The binder covered a mostly helical surface of a bacterial four helix bundle protein, where aliphatic and aromatic side chains lay among charged and polar ones.

Target sequence: MNNKEFAKQLEVRTRLFGISVIKLSATLPNTIEGKVIRNQITKSGTSIGANYREANRSRSKKDFKNKIKISESEASETEYWLEIINDLNWVESKQLNTIIKEAKELLALFTSIANKL

Starting minibinder, 92 residues: MTNEEVAENAVAFLFKYHRRFGVDLEEVQELVAAAKRAYEAPDRNPEAQELFRWARENLAGGSSAPARLSDEEYERKFRTLVEHIRRFAASQ

Modelled complex:
């Protein structure tokens, strides 16, 4: 797979992940803490792909690396919120485990990309 | 900013930083429950008033450019928030 194909596929993958986070967030309880965590995870979960798309359109290697580090940080934060949701027992573990696994894989991918820069 | 928005900021701050500053999730849930009771407290409750005054001044995330704070400043805010919540809880 060449670099352009990899980038296009990862843009799609991160966009689909953001959608899955949005769908998950809609199922959280209508409590103060539920609203708080919904807002936090939606922002971080959708920012992964948004920053990666910007990275691929950056003007310099420095800008590219900066945007990759942001996507990495947002993936780490998203995994954190998913772990909180899991520990609070708000969502069935089977459904949540799929999303957590994807968050971990995206974090590992962006960490790998950032380390090569 | 409404008292509900202030409570939400406090709850967000607790969940975001509890691991960093050594407060486990069970304790966070107790703090959140106490903060929610403070939100529901009568307007004249002095410990609830002080908690929300402090939180409004110190935890507003605002839409404007947020200031970068050092880890020490975040820890100080975290410990102060917990102290305010605990004072309210103890007054009940």
């Amino acid at each position: 797979m060449n670099n352009k194909e990899f980038a296009k596929q990862l843009e799609v993958r991160t966009r689909l992940f953001g959608i899955s986070v949005i769908k998950l967030s809609a199922t959280l309880p209508n409590t103060i803490e539920g609203k708080v965590i919904r807002n936090q995870i939606t922002k971080s979960g959708t920012s992964i792909g948004a920053n990666y798309r910007e990275a691929n359109r950056s003007r310099s290697k420095k800008d590219f690396k900066n945007k990759i580090k942001i996507s990495e940080s947002e993936a780490s934060e998203t995994e954190y919120w998913l772990e909180i949701i899991n520990d609070l027992n708000w969502v069935e573990s089977k459904q949540l485990n799929t999303i957590i696994k994807e968050a971990k894989e995206l974090l590992a991918l962006f960490t790998s990309i950032a380390n090569k820069l | 900013m409404t008292n509900e928005e202030v409570a939400e900021n406090a709850v967000a701050f607790l969940f975001k930083y509890h691991r960093r500053f050594g407060v486990d999730l069970e304790e966070v849930q107790e703090l959140v429950a106490a903060a929610k009771r403070a939100y529901e407290a009568p307007d004249r409750n002095p410990e609830a008033q002080e908690l929300f005054r402090w939180a409004r001044e110190n935890l507003a995330g605002g839409s404007s450019a947020p200031a970068r704070l050092s880890d020490e400043e975040y820890e100080r805010k975290f410990r102060t928030l917990v102290e305010h919540i605990r004072r309210f809880a103890a007054s009940q």

The covered surface ran along two stretches of the target, from T31 to Q40 and from S73 to L88, and the binder faced it with its first two helices. Each design made replacements in the best binder so far, called the template. All structures and binding effects described here came from computation, not measurement.

## Design 1: positions 15 and 19

Following F to M at position 15 and R to T at position 19, the binder was predicted to bind more weakly. In its first helix, F15 had lain against target E33, I37, W81, I84 and L88; methionine kept I37, W81 and a backbone hydrogen bond to Y80. Binder R19 had rested on target Y80 and paired with E83, whereas threonine only grazed Y80. Either loss could have mattered.

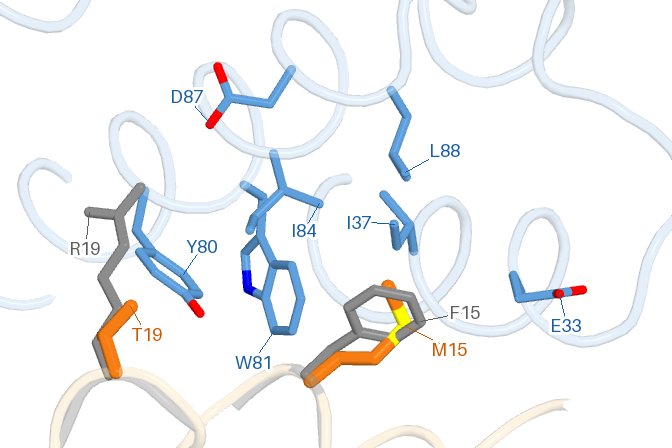
F to M at position 15 and R to T at position 19 near target I37, Y80, W81 and I84, with old side chains gray, new ones orange and target residues blue. Here and below, any dashes link polar atoms that lie close in one sampled model; some don't hold up in repeat predictions, and the text doesn't count them.

## Design 2: position 15

F to V at position 15, compared with the template, gave far weaker predicted binding. The binder could no longer be placed reliably on the target. Valine is hydrophobic but short, and probably could not span the patch that the ring had covered.

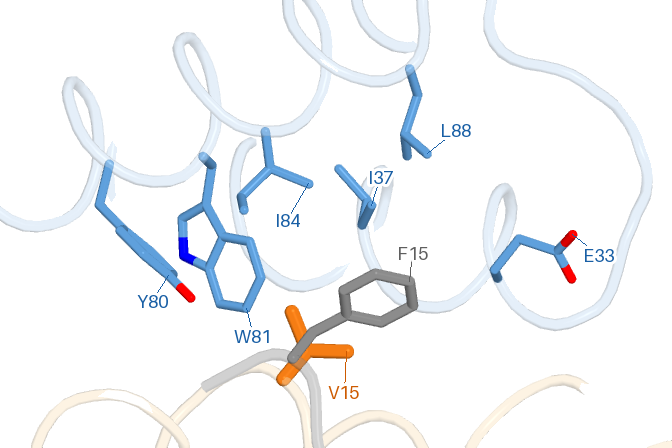
F to V at position 15, with target E33, I37, Y80, W81, I84 and L88.

## Design 3: positions 12 and 15

With A to N at position 12 and F to Q at position 15, the binder was expected to bind far worse. No dependable binding arrangement emerged. Binder A12 had only brushed target V36 and Q40, so the loss of F15 was the likelier cause, although the two polar replacements were not separated.

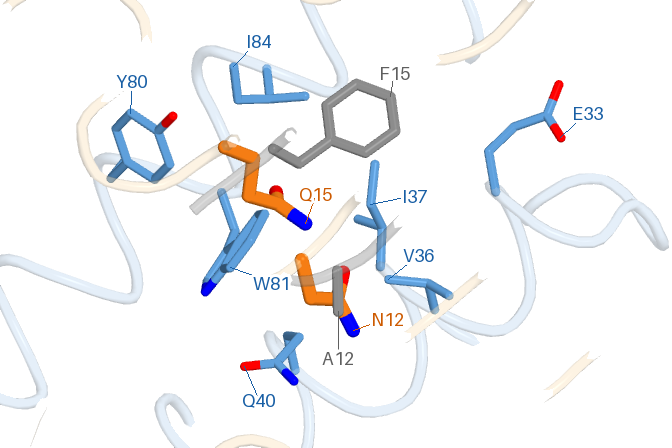
A to N at position 12 and F to Q at position 15, overlaid on the earlier pose near target V36, I37, Q40 and W81.

## Design 4: positions 16 and 39

Predicted binding after K to M at position 16 and Y to W at position 39 was reduced. Methionine lay against target W81 as lysine had, and tryptophan, like tyrosine, scarcely reached target I32. Elsewhere, binder R19 switched its salt bridge from target E83 to E77, and binder E8 stopped resting on target K35. These shifts did not clearly explain the decline.

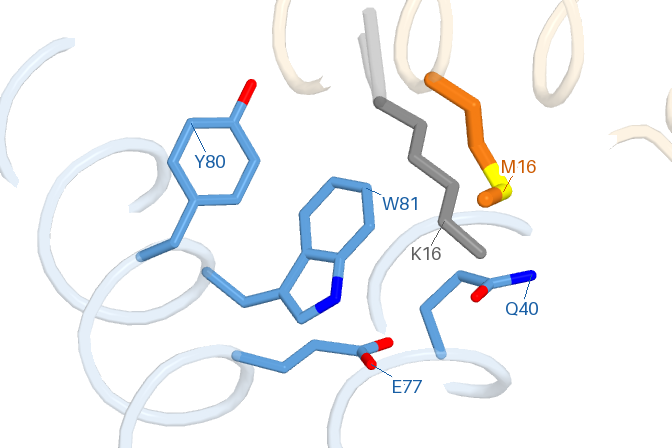
K to M at position 16, with target Q40, E77, Y80 and W81.

## Design 5: position 45

Following N to S at position 45, modelled binding was about as strong as before. Neither side chain made lasting contact with the target from this binder loop, and the starting design remained the template.

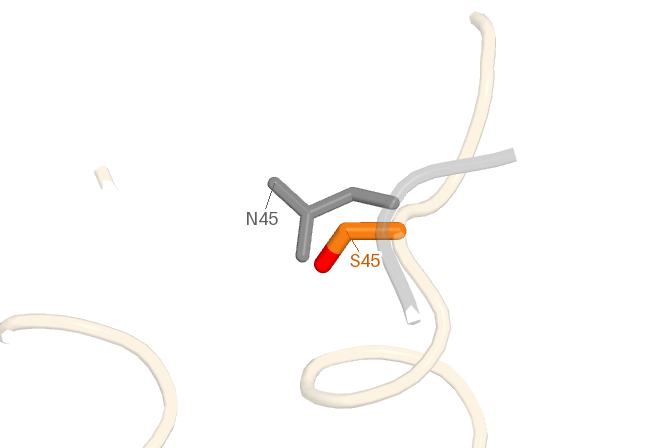
N to S at position 45, with no target residue near enough to show.

## Design 6: position 32

V to I at position 32 was roughly equivalent to the template in predicted binding. Valine, in the binder's second helix, had rested against target E33, while isoleucine only skimmed it. The extra carbon apparently found nothing useful beside this acidic residue.

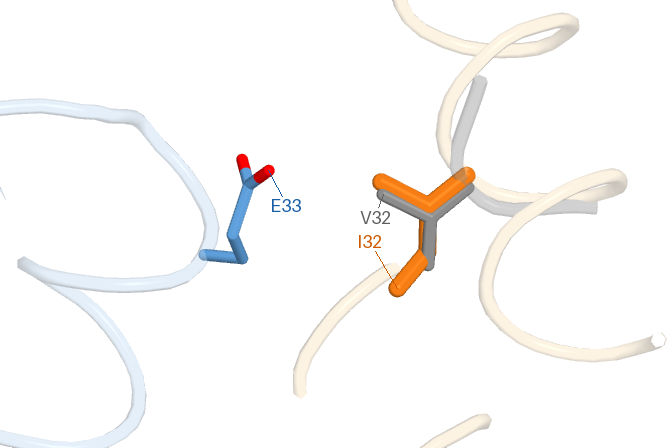
V to I at position 32, beside target E33.

## Design 7: position 8

With E to F at position 8, the binder was expected to bind about equally well. The ring kept this first-helix position against target K35 and V36 and also reached N39, but the salt bridge to K35 was gone. Added surface contact may have balanced the lost charge pair.

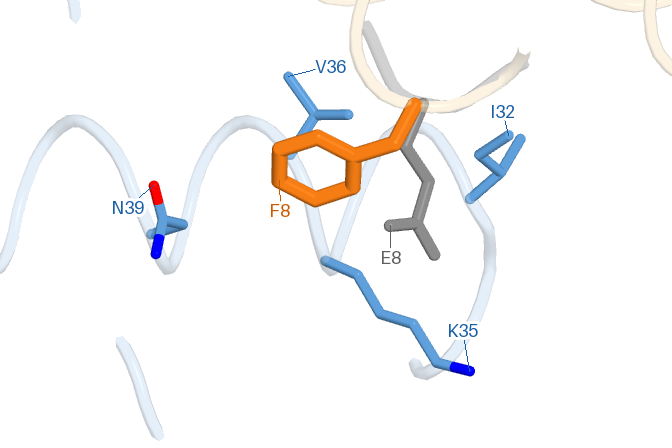
E to F at position 8, with target I32, K35, V36 and N39.

## Design 8: positions 8 and 42

Computed binding after E to Q at position 8 and P to V at position 42 was improved. Glutamine kept the contact with target V36 but gave up K35, and binder position 42 had no persistent target contact either way. The contacts therefore did not explain the gain. Removing a proline might have steadied the second helix, but neither replacement was tested alone. Both were carried into the new template.

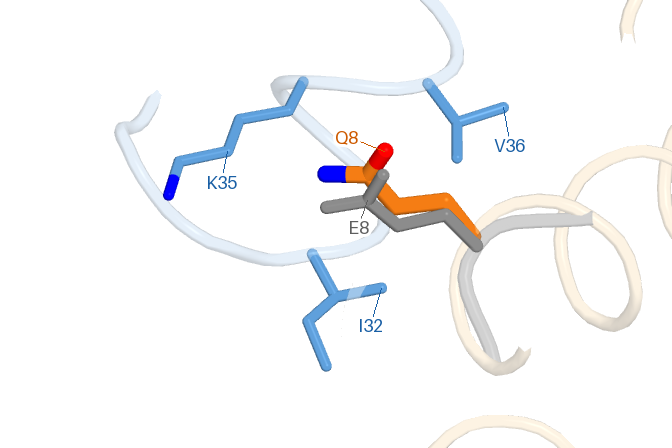
E to Q at position 8, with target I32, K35 and V36.

## Design 9: positions 4 and 36

Following E to W at position 4 and K to H at position 36, predicted binding stayed about the same. Binder E4 had formed a salt bridge with target K35, and binder K36 with target E33; both disappeared. Histidine stayed against target I32 and tryptophan joined it there, perhaps offsetting those losses. Neither replacement was kept.

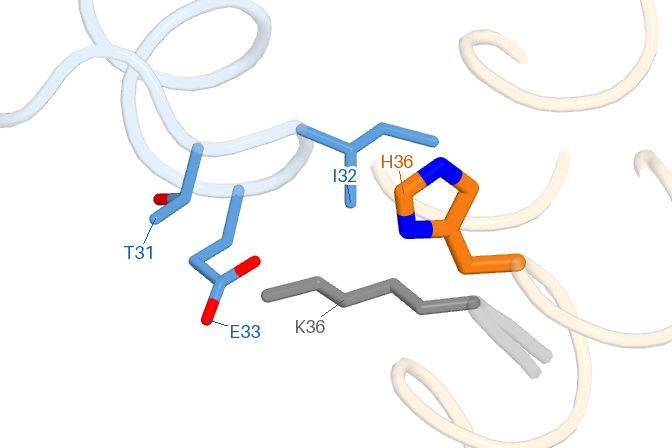
K to H at position 36, with target T31, I32 and E33.

## Design 10: position 25

L to H at position 25, set against the template, gave weaker computed binding. From the second helix, leucine had touched target D87 and L88; histidine retained only D87, and binder F15 also lost target L88. A polar ring probably suited this partly hydrophobic edge poorly.

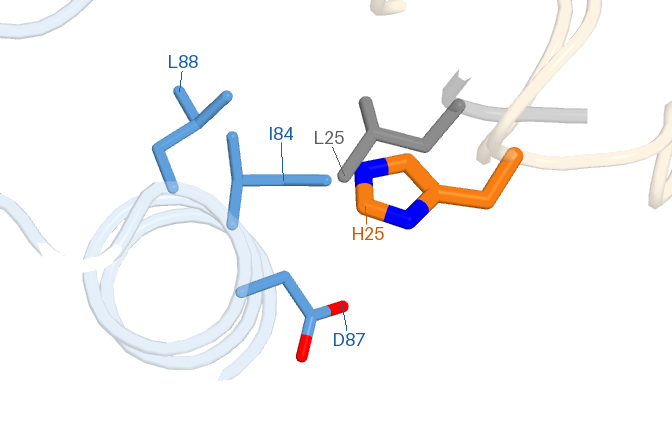
L to H at position 25, with target I84, D87 and L88.

## Design 11: position 39

With Y to R at position 39, the binder was predicted to bind about as well as the template. Tyrosine had leaned on target I32, which arginine hardly reached, and binder E4 lost its salt bridge to target K35. Neither contact appeared essential.

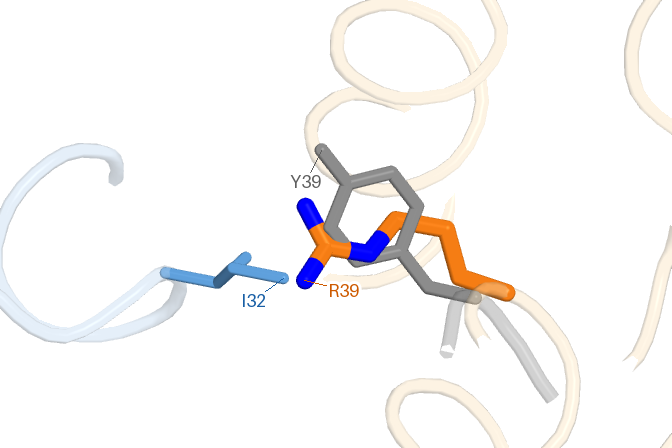
Y to R at position 39, beside target I32.

## Design 12: position 7

Modelled binding after A to F at position 7 was greatly reduced. Alanine had just grazed target I32, and phenylalanine made fuller contact. However, binder V11 lost target I32 and E33, and binder K36 lost its salt bridge to E33. The ring probably wedged this part of the first helix away, costing more than it added.

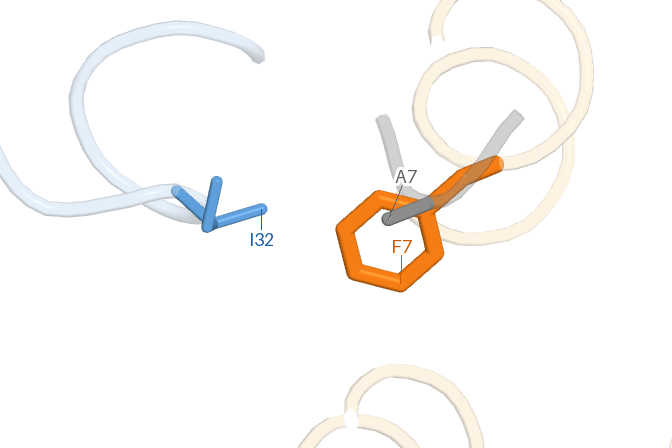
A to F at position 7, beside target I32.

## Design 13: position 19

Following R to V at position 19, the binder was predicted to bind far more weakly. Valine still touched target Y80 but could not replace the salt bridge to E83. Binder F15 also lost its backbone hydrogen bond to target Y80 and its contact with L88. Arginine's reach and charge, also absent from the earlier threonine, probably helped seat the helix.

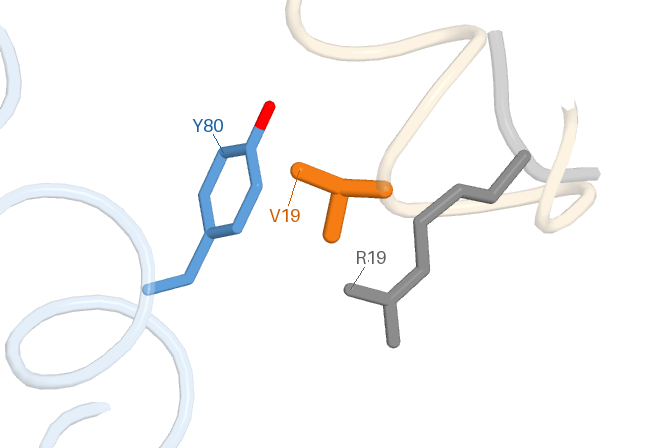
R to V at position 19 beside target Y80, with the old binder overlaid on the new pose.

## Design 14: positions 15 and 39

F to M at position 15 with Y to I at position 39 gave weaker predicted binding than the template. Methionine held target E33, I37 and W81 but again missed I84 and L88, while isoleucine made little contact with target I32. Since arginine at binder position 39 had loosened that contact harmlessly, methionine was the likelier cause, though it was not isolated.

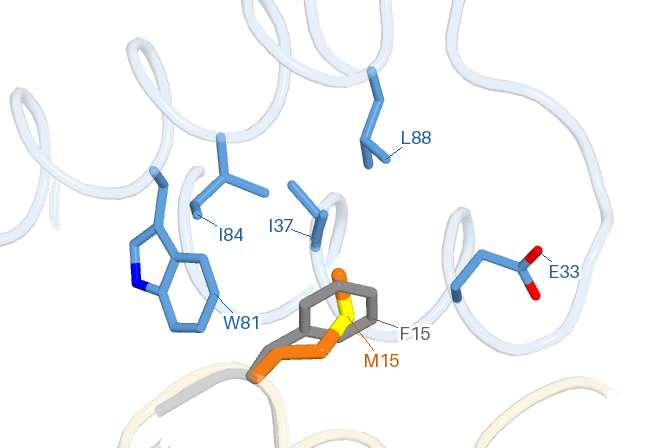
F to M at position 15, with target E33, I37, W81, I84 and L88.

## Design 15: position 36

With K to M at position 36, the binder was expected to bind worse. Methionine preserved the contact with target I32 but not the salt bridge to E33, and binder V11 and F15 each lost some packing. This suggested a role for the charge pair. Design 9 had tolerated its loss, possibly because histidine was polar or the accompanying tryptophan compensated.

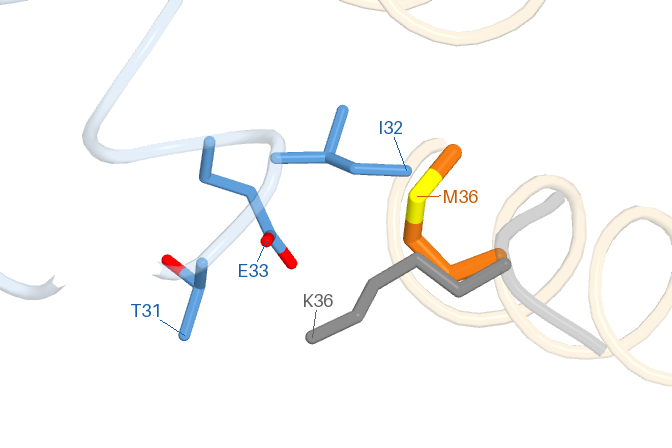
K to M at position 36, with target T31, I32 and E33.

## Design 16: position 25

Predicted binding after L to M at position 25 was essentially unchanged. Methionine reached target I84 but let go of D87 and L88. This looked like an even exchange of packing, and the template kept leucine.

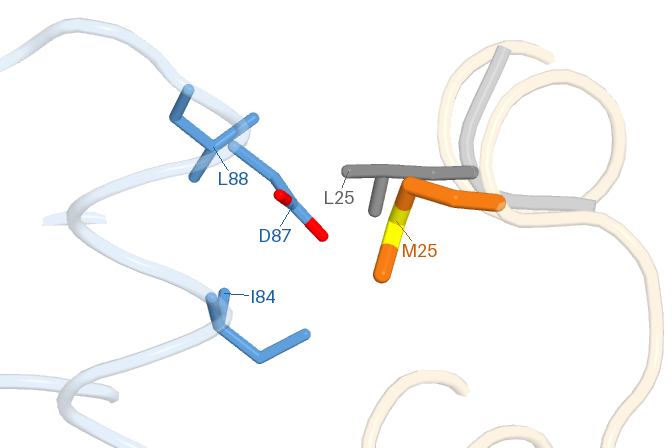
L to M at position 25, with target I84, D87 and L88.

## Design 17: position 25

Following L to F at position 25, the binder was predicted to bind more strongly. The ring covered target I84, D87 and L88, combining the contacts that leucine and methionine had made separately. Binder K16 gained target Q40 and W81, and binder H18 gained Y80, although binder F15 and Q29 lost L88. A broad nonpolar side chain seemed to fit this edge, and the replacement entered the template.

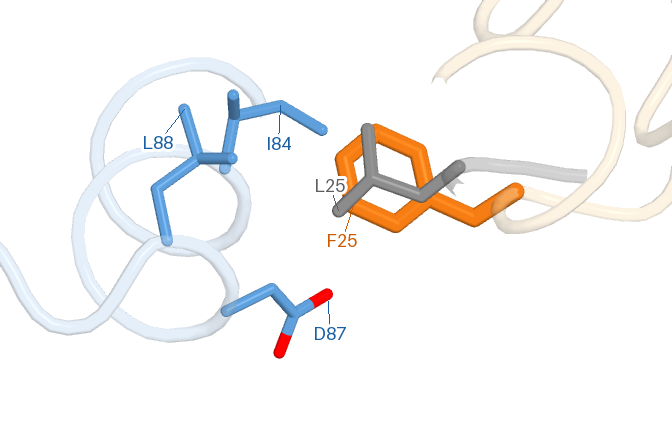
L to F at position 25, with target I84, D87 and L88.

## Design 18: position 12

A to L at position 12, compared with the template, gave stronger computed binding. Alanine had only brushed target V36, whereas leucine lay against V36, Q40 and W81, probably filling a gap between the two target stretches. Binder K16 left target Q40 and W81 for a salt bridge with E77. This replacement was kept too.

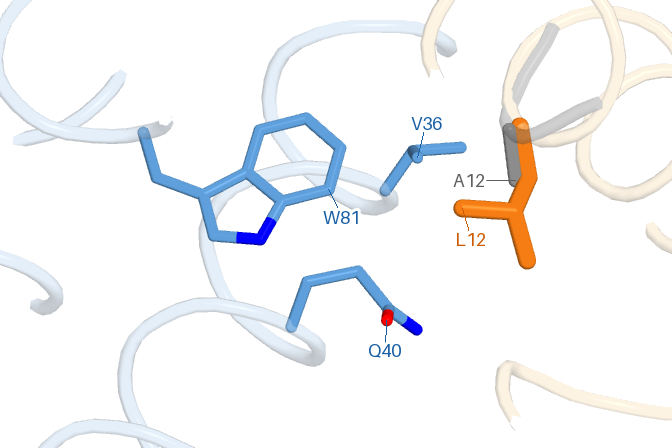
A to L at position 12, with target V36, Q40 and W81.

## What the predictions favored

Design 18 was the best overall, with far stronger predicted binding than the start. It carried E to Q at position 8, A to L at position 12, L to F at position 25 and P to V at position 42.

Final sequence: MTNEEVAQNAVLFLFKYHRRFGVDFEEVQELVAAAKRAYEAVDRNPEAQELFRWARENLAGGSSAPARLSDEEYERKFRTLVEHIRRFAASQ

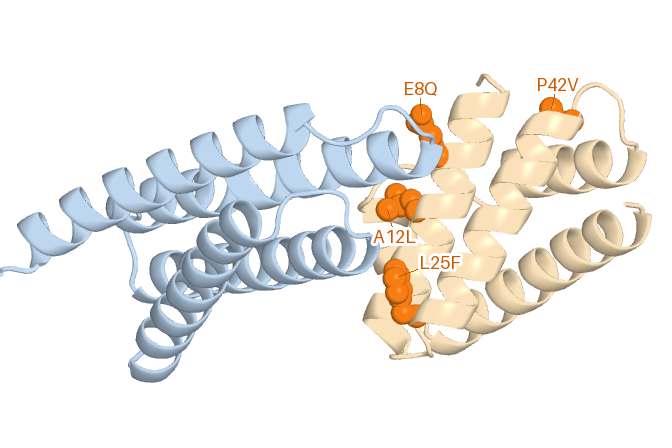
The whole final complex, with the target pale blue, the binder pale orange and side chains that differ from the start as orange spheres.

The predictions favored a hydrophobic center on the binder: an aromatic ring at position 15 over target I37, W81 and I84, leucine at position 12 linking target V36 to W81, and another nonpolar ring at position 25 across target I84 and L88. Binder V11, never replaced, covered target I32, E33 and V36. Around this center they favored long, positive side chains, with binder K36 paired to target E33 and binder R19 lying on target Y80 within reach of an acid, E83 at first and E77 in the final design.

They disfavored smaller or polar residues at binder position 15, histidine at 25, a short uncharged residue at 19, methionine at 36 and a bulky ring at 7. Binder positions 8, 32, 39 and 45 each tolerated a single replacement. Added bulk improved predicted binding at positions 12 and 25, where the new side chain spanned several target residues, whereas position 7 was better left small.